Client: What is the target, and where does the binder sit?

Consultant: It is acyl-coenzyme A thioesterase 13 from Bilateria, possibly one domain of it. The site spans a strand edge, a neighbouring helix and nearby loops. All structures and binding effects here are computed rather than measured, and may be mistaken.

Client: The target sequence is: MEWQMEEEEDQEVTLVSAAPEKVICEMKVEEQHANKTGTLHGGLTATLVDSISTMALLCSERGLPGVSVDMNITYMSPAKIGEEIVITAQILKQGRTLAFATVDLTNKATGKLIAQGRHTKHLGN

The starting nanobody, numbered sequentially along its chain, is: QVQLQESGGGLVQAGGSLRLSCAASGSLSSNAFMGWYRQAPGKQREFVAISVGGFKIIAGSVKGRFTISRDNAKNTVYLQMNSLEPEDTAVYYCNVRDGGVKYWGQGTQVTVSA

Backbone model:
Amino acid sequence: MEWQMEEEEDQEVTLVSAAPEKVICEMKVEEQHANKTGTLHGGLTATLVDSISTMALLCSERGLPGVSVDMNITYMSPAKIGEEIVITAQILKQGRTLAFATVDLTNKATGKLIAQGRHTKHLGN
Amino acid sequence: QVQLQESGGGLVQAGGSLRLSCAASGSLSSNAFMGWYRQAPGKQREFVAISVGGFKIIAGSVKGRFTISRDNAKNTVYLQMNSLEPEDTAVYYCNVRDGGVKYWGQGTQVTVSA
């Protein structure tokens, strides 16, 4: 029971491109992604910022996933069930111990910005 | 050290199904990326699917036909391939990325005949 619920809520995103320090994915907003008002959960947006920026870091030269230090998310407009979103993660700077990334969520059809995240990760030694 | 063993490849008719498995020996962190790449004759290795942190990332060319799943207790990742097409013919490689280290399996051949 518990494992079924957790695995049934695993989120599938489609990779559009993966390059060093830049990853672009897409996802269709479906009922399991939405709150009661029919729009993308803010918590899922935060999880996308975390996971896709980490993938961008893993695609970089050093390939270190790091651990989160700070994550800031500005929610700008809703994404409704049935809409497709584009998730663009980009590493802005990777120093020896810290990496700084952005993740933009945009409406695929209109290009309108849904949310923007900034994620700072500690890379360790 | 992590060693990867793929299984489940073979010959199948178009429209058929196969399930690939990749078992990792040794310790992996819960944040390890586990997934699949493939390489057709004369082409570059291309991404198929990856599982990490509650997300499944899948290539657009196989969306709706292939499903990745993971059993953390067994350190095993699976690729369920449905509605196979001749262009899916390739060697499929398991890939694991953990702590900045990349591990590759030896590959398993998948051949889809028309």

How do they meet?

Consultant: The binder's CDR2 pairs backbone to backbone with target Gln11, Val13 and Leu15. Binder Phe55 and Ile57 reach the helix, at Leu48 and Met55 respectively, while Phe33 rests on its Leu58.

Client: Substitutions are all in the binder. What does p.Gly99Val do?

Consultant: This mutant is predicted to bind far more tightly and becomes the running best. In CDR3, glycine only grazes target Leu64, whereas valine packs against Val67. The pose shifts, and binder Arg97 gains a hydrogen bond to the target's Gly63 backbone and packing on Pro65, so the benefit may extend beyond valine's own hydrophobic contact.

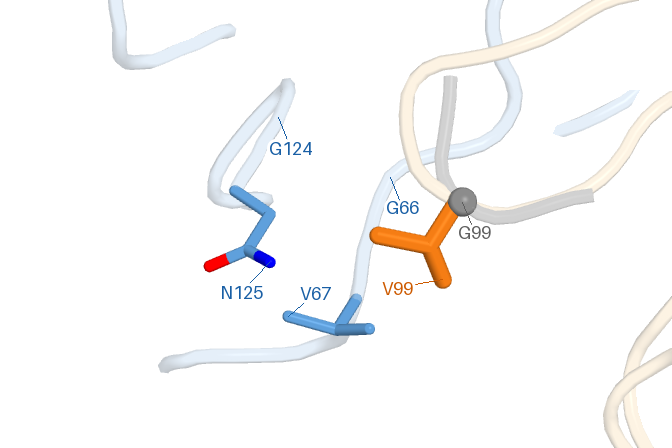
Close-up of p.Gly99Val near target Val67, with the old binder laid onto the new pose, the old residue gray, the new orange and target residues blue. Here and below, any dashes link polar atoms that lie close in one sampled model; a bond that most other predictions lack is treated as absent in the text.

Client: And p.Phe55Val?

Consultant: The predicted effect is positive, and it is carried forward. This CDR2 valine keeps target Val13, Leu48 and Ser51 but gives up Gln11, Leu44 and Thr47. Binder Ile50 and Val52 gain contacts with target Met55 and Ser51, though others go, including binder Gly60's backbone bond to Leu15. A smaller side chain probably lets CDR2 settle against the helix.

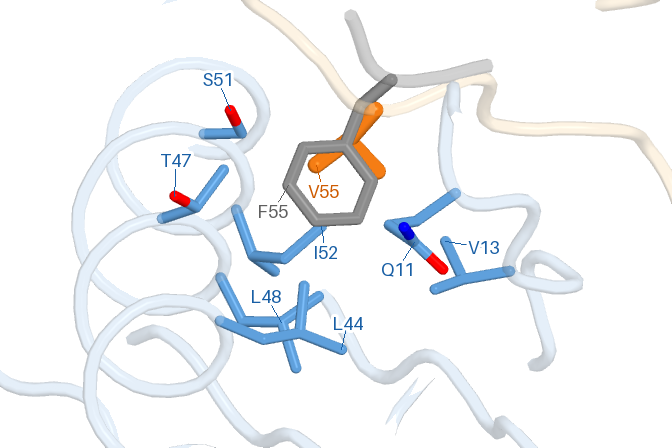
p.Phe55Val beside target Val13, Leu48 and Ser51.

Client: What about p.Val101Phe?

Consultant: It is level by the score, so valine stays. Either side chain at this CDR3 position merely brushes target Leu64, and binder Val55 loses its contact with Leu48.

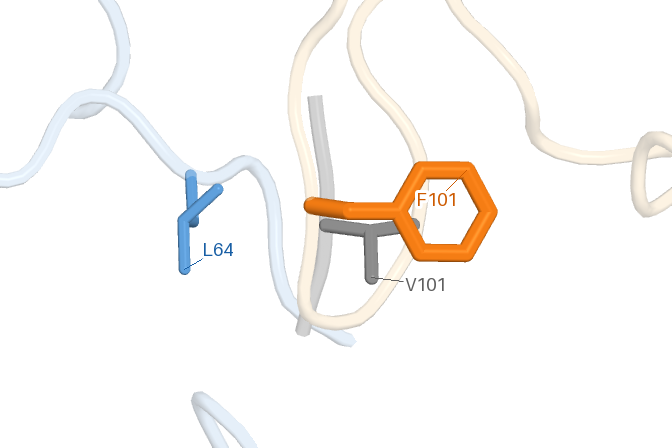
p.Val101Phe with target Leu64.

Client: How does p.Gly54Arg fare?

Consultant: The predicted effect is neutral, and glycine remains. Both bond to target Gln11 through the CDR2 backbone, and arginine's positive charge finds no steady partner in that acidic loop. Binder Val55 again loses Leu48.

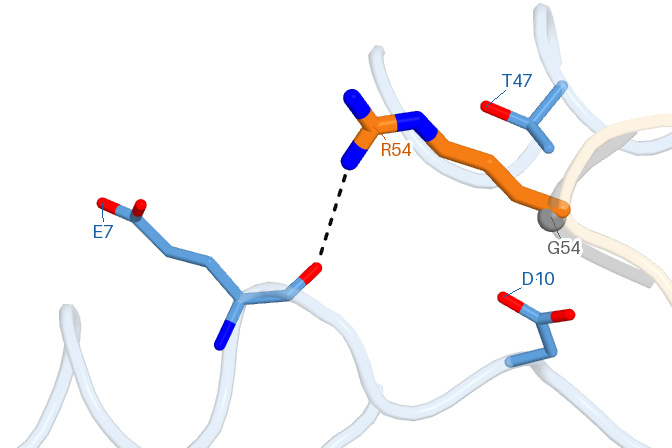
p.Gly54Arg near target Glu7, Asp10 and Thr47.

Client: And p.Phe33Pro?

Consultant: It is predicted to stabilize the complex and joins the running best. In CDR1, phenylalanine lies against target Thr54 and Pro65; proline keeps Pro65 and trades Thr54 for Leu58. Its compact, nonpolar ring may fit better where the helix meets the loop.

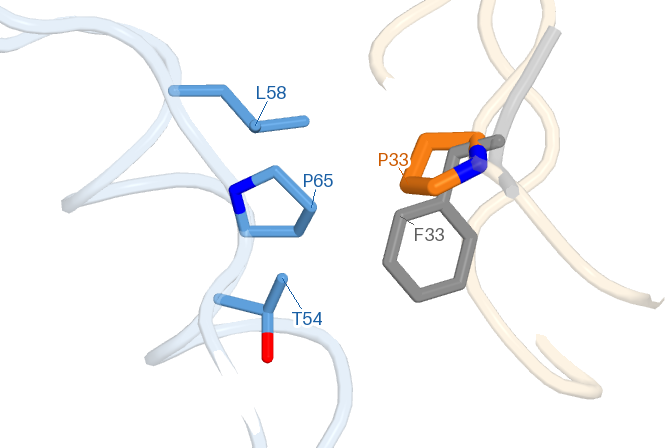
p.Phe33Pro among target Thr54, Leu58 and Pro65.

Client: What does p.Val101Trp give?

Consultant: Predicted binding is essentially unchanged, so it is not kept. Even tryptophan only skims target Leu64, as valine does, which suggests there is little here to pack against.

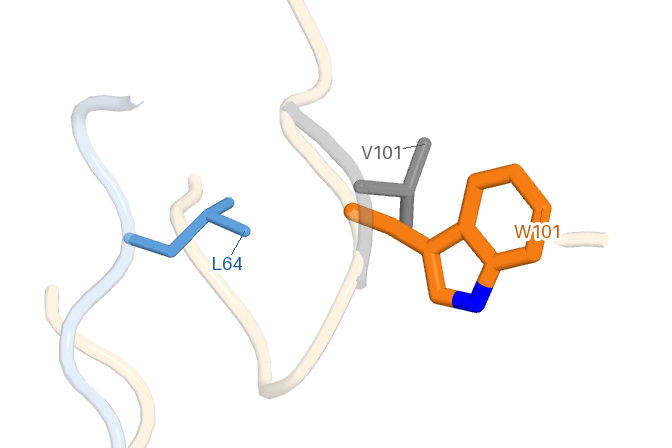
p.Val101Trp with target Leu64.

Client: What about p.Gly54Asn?

Consultant: This mutant ties with the running best, which stands. Glycine now lies only loosely against target Gln11, Thr47 and Ser51. Asparagine restores the backbone bond to Gln11, but binder Val55 slips off Leu48, perhaps offsetting it.

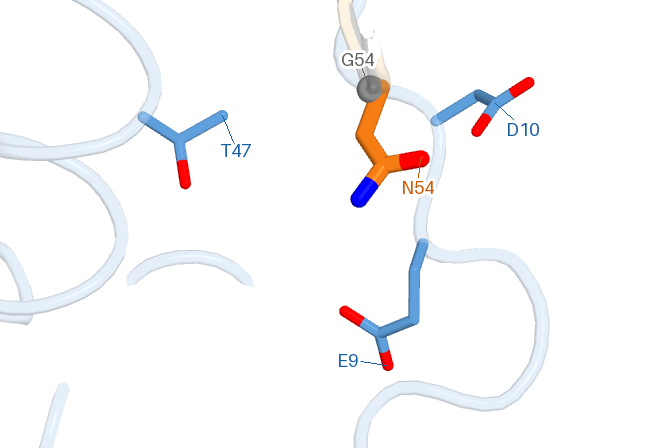
p.Gly54Asn near target Glu9, Asp10 and Thr47.

Client: And p.Ile58Tyr?

Consultant: No real change is predicted, and isoleucine stays. Both residues at this CDR2 position pack on target Glu12 and make backbone bonds to Val13 and Leu15. Binder Lys63 stops packing on Thr14, at no evident cost.

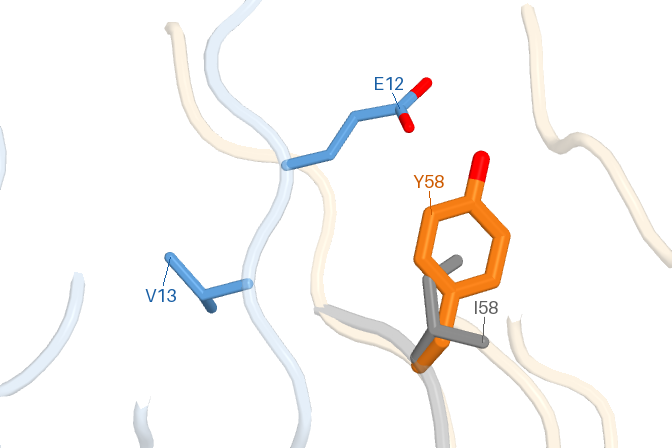
p.Ile58Tyr beside target Glu12 and Val13.

Client: How does p.Val55Ala compare?

Consultant: It is about equal by the score, so valine is retained. In the running best, valine nestles against target Val13, Thr47, Leu48 and Ser51, whereas alanine makes only glancing contacts. Binder Gly54 gains a backbone hydrogen bond to Ser51, which may compensate. Being small seems to count for more here than extensive packing.

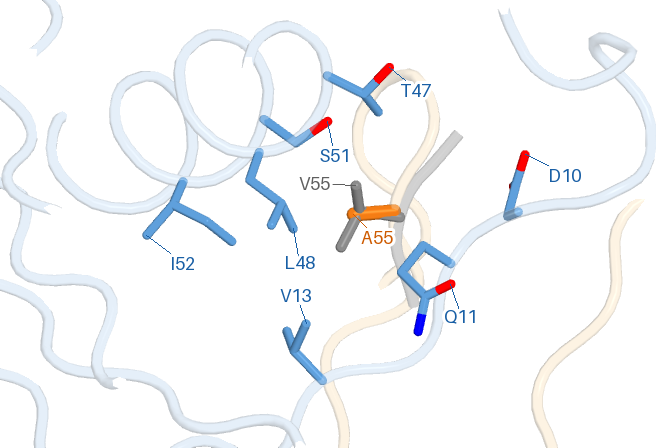
p.Val55Ala near target Val13, Thr47, Leu48 and Ser51.

Client: What does p.Ile58Phe do?

Consultant: Predicted stability holds steady, and the running best is unchanged. Phenylalanine preserves the packing on target Glu12 and the strand pairing. Binder Lys63 loses both its hydrogen bond and its packing with Thr14, so those look dispensable.

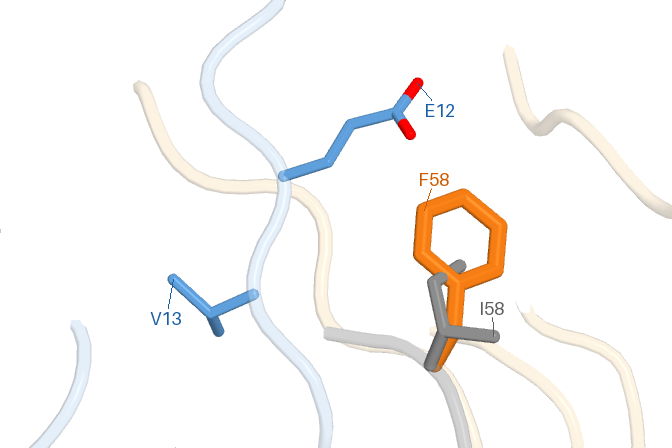
p.Ile58Phe beside target Glu12 and Val13.

Client: And p.Ile57Tyr?

Consultant: It is predicted to bind far more weakly and is dropped. In CDR2, isoleucine fits among target Val13, Leu15, Ile52 and Met55. Tyrosine loses Leu15, reaches Cys25 and Ser51, and hydrogen-bonds to Ser51 and Ile52, while binder Arg97 comes off Pro65. Those bonds apparently cannot repay putting a large, polar-tipped ring into a hydrophobic pocket.

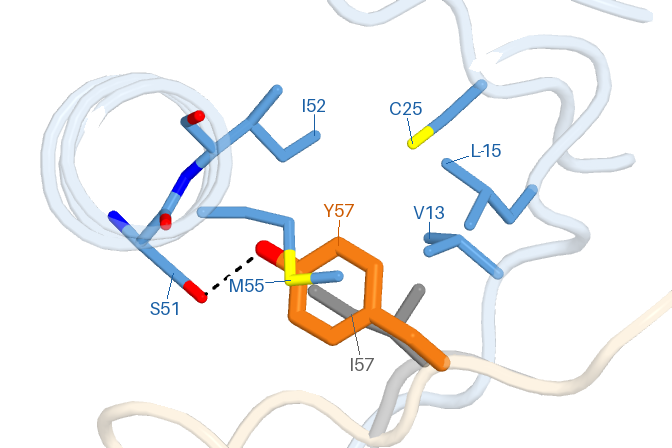
p.Ile57Tyr among target Val13, Leu15, Cys25, Ser51, Ile52 and Met55.

Client: What about p.Ile57Phe?

Consultant: The substitution is predicted to destabilize the complex, so isoleucine remains. Phenylalanine likewise exchanges target Leu15 for Cys25 and Ser51, and binder Val55 loses Leu48. The ring itself therefore seems a poor fit, with tyrosine's hydroxyl probably adding to the penalty.

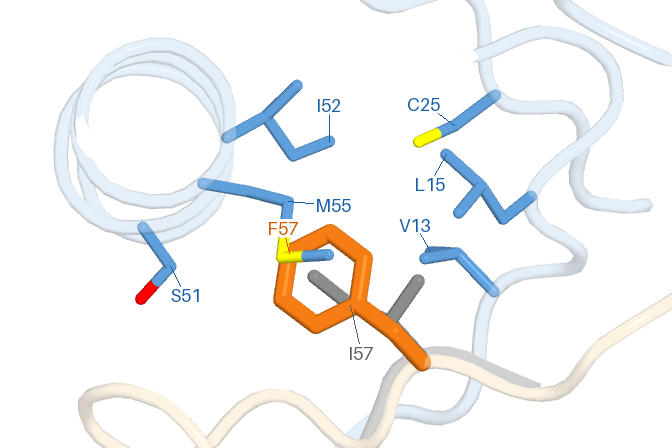
p.Ile57Phe among target Val13, Leu15, Cys25, Ser51, Ile52 and Met55.

Client: How does p.Lys102Ile fare?

Consultant: Its predicted effect is negligible, and lysine stays. Both pack from CDR3 against target Gly63 and Leu64, suggesting that this contact uses lysine's hydrocarbon stem rather than its charge.

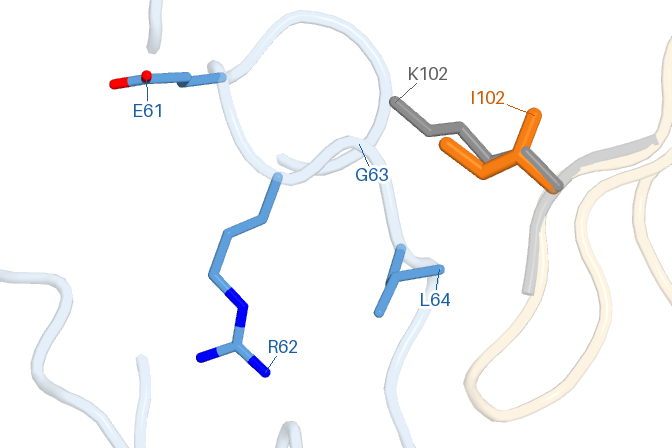
p.Lys102Ile by target Glu61, Arg62, Gly63 and Leu64.

Client: And p.Pro33Gly?

Consultant: This mutant is inferior by the score and is set aside. Proline's packing on target Leu58 and Pro65 disappears, and glycine makes no lasting contact. Binder Val52 and Arg97 also stop packing on Ser51 and Pro65, respectively. The position seems to need some nonpolar bulk, and perhaps rigidity.

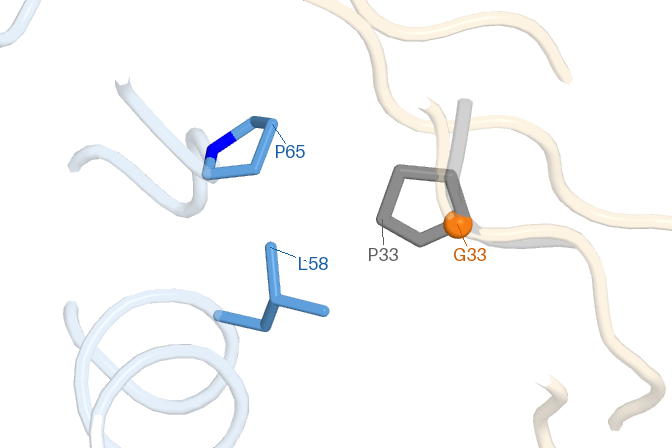
p.Pro33Gly near target Leu58 and Pro65.

Client: What does p.Gly100Ile give?

Consultant: Binding is predicted to stay much the same, so glycine is kept. This CDR3 glycine grazes target Leu64, and isoleucine adds only a faint touch on Gly124, leaving its hydrophobic surface largely unused.

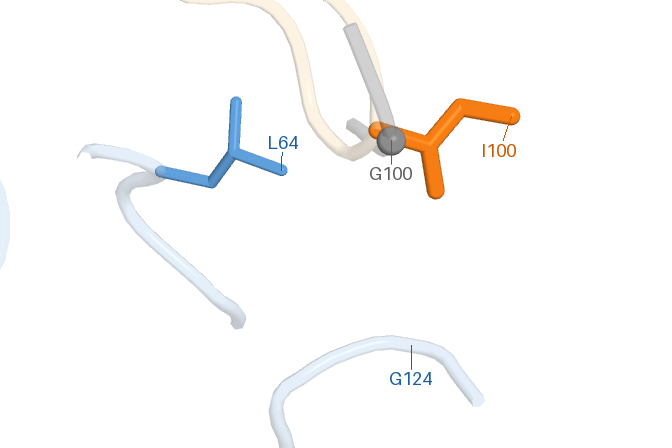
p.Gly100Ile with target Leu64 and Gly124.

Client: What about p.Ile58Val?

Consultant: The score does not separate them, and isoleucine stays. Valine retains the packing on target Glu12 and the bonds to Val13 and Leu15. With the aromatic variants also neutral, the backbone appears to do the work here.

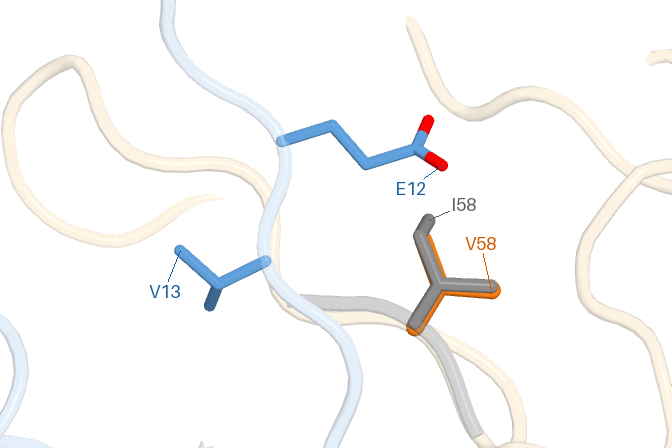
p.Ile58Val beside target Glu12 and Val13.

Client: And p.Gly54Thr?

Consultant: The predicted effect is neutral, so it is not adopted. Threonine replaces glycine's light contacts with a backbone bond to target Gln11 but, like arginine and asparagine, adds no steady side-chain interaction.

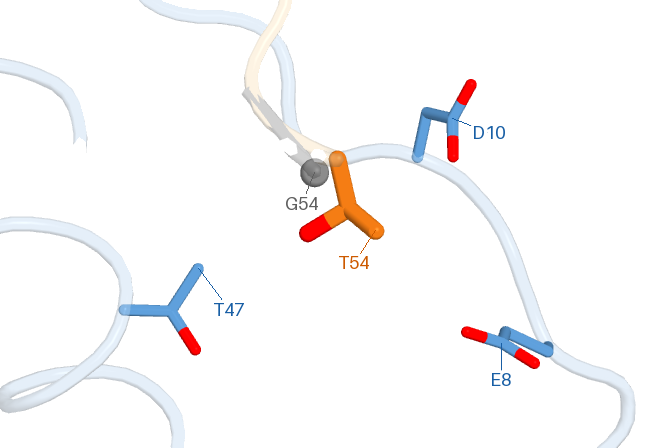
p.Gly54Thr near target Glu8, Asp10 and Thr47.

Client: Which design is best overall?

Consultant: It is p.Phe33Pro + p.Phe55Val + p.Gly99Val, predicted to bind far more tightly than the start, with a confidently modelled interface.

Its sequence is: QVQLQESGGGLVQAGGSLRLSCAASGSLSSNAPMGWYRQAPGKQREFVAISVGGVKIIAGSVKGRFTISRDNAKNTVYLQMNSLEPEDTAVYYCNVRDVGVKYWGQGTQVTVSA

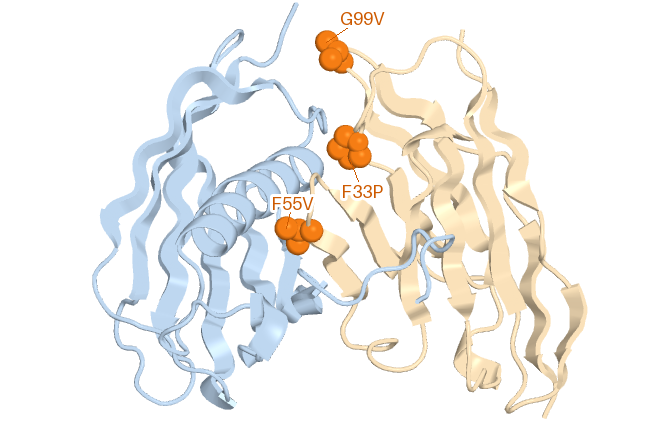
The whole final complex, with the target pale blue, the binder pale orange and side chains that differ from the start as orange spheres.

Client: So what does this target want from a binder?

Consultant: The predictions favor a CDR2 whose backbone, at Lys56 and Ile58, pairs with target Gln11, Val13 and Leu15. Beside that, they favor a branched aliphatic residue at binder position 57 for the hydrophobic pocket, a small one at 55, and proline at 33 against target Leu58 and Pro65. Binder Phe47, Ile50 and Val52 add packing along the helix, and Arg97 hydrogen-bonds to the backbone of target Leu58 and Gly63.

Valine at binder position 99 brings the largest predicted gain, although it is not among the final design's main contacts and may act through the pose. Positions 54, 58 and 100 to 102 tolerate the substitutions tried without benefiting. The predictions argue against aromatic rings at 57, phenylalanine at 33 or 55, and glycine at 33 or 99.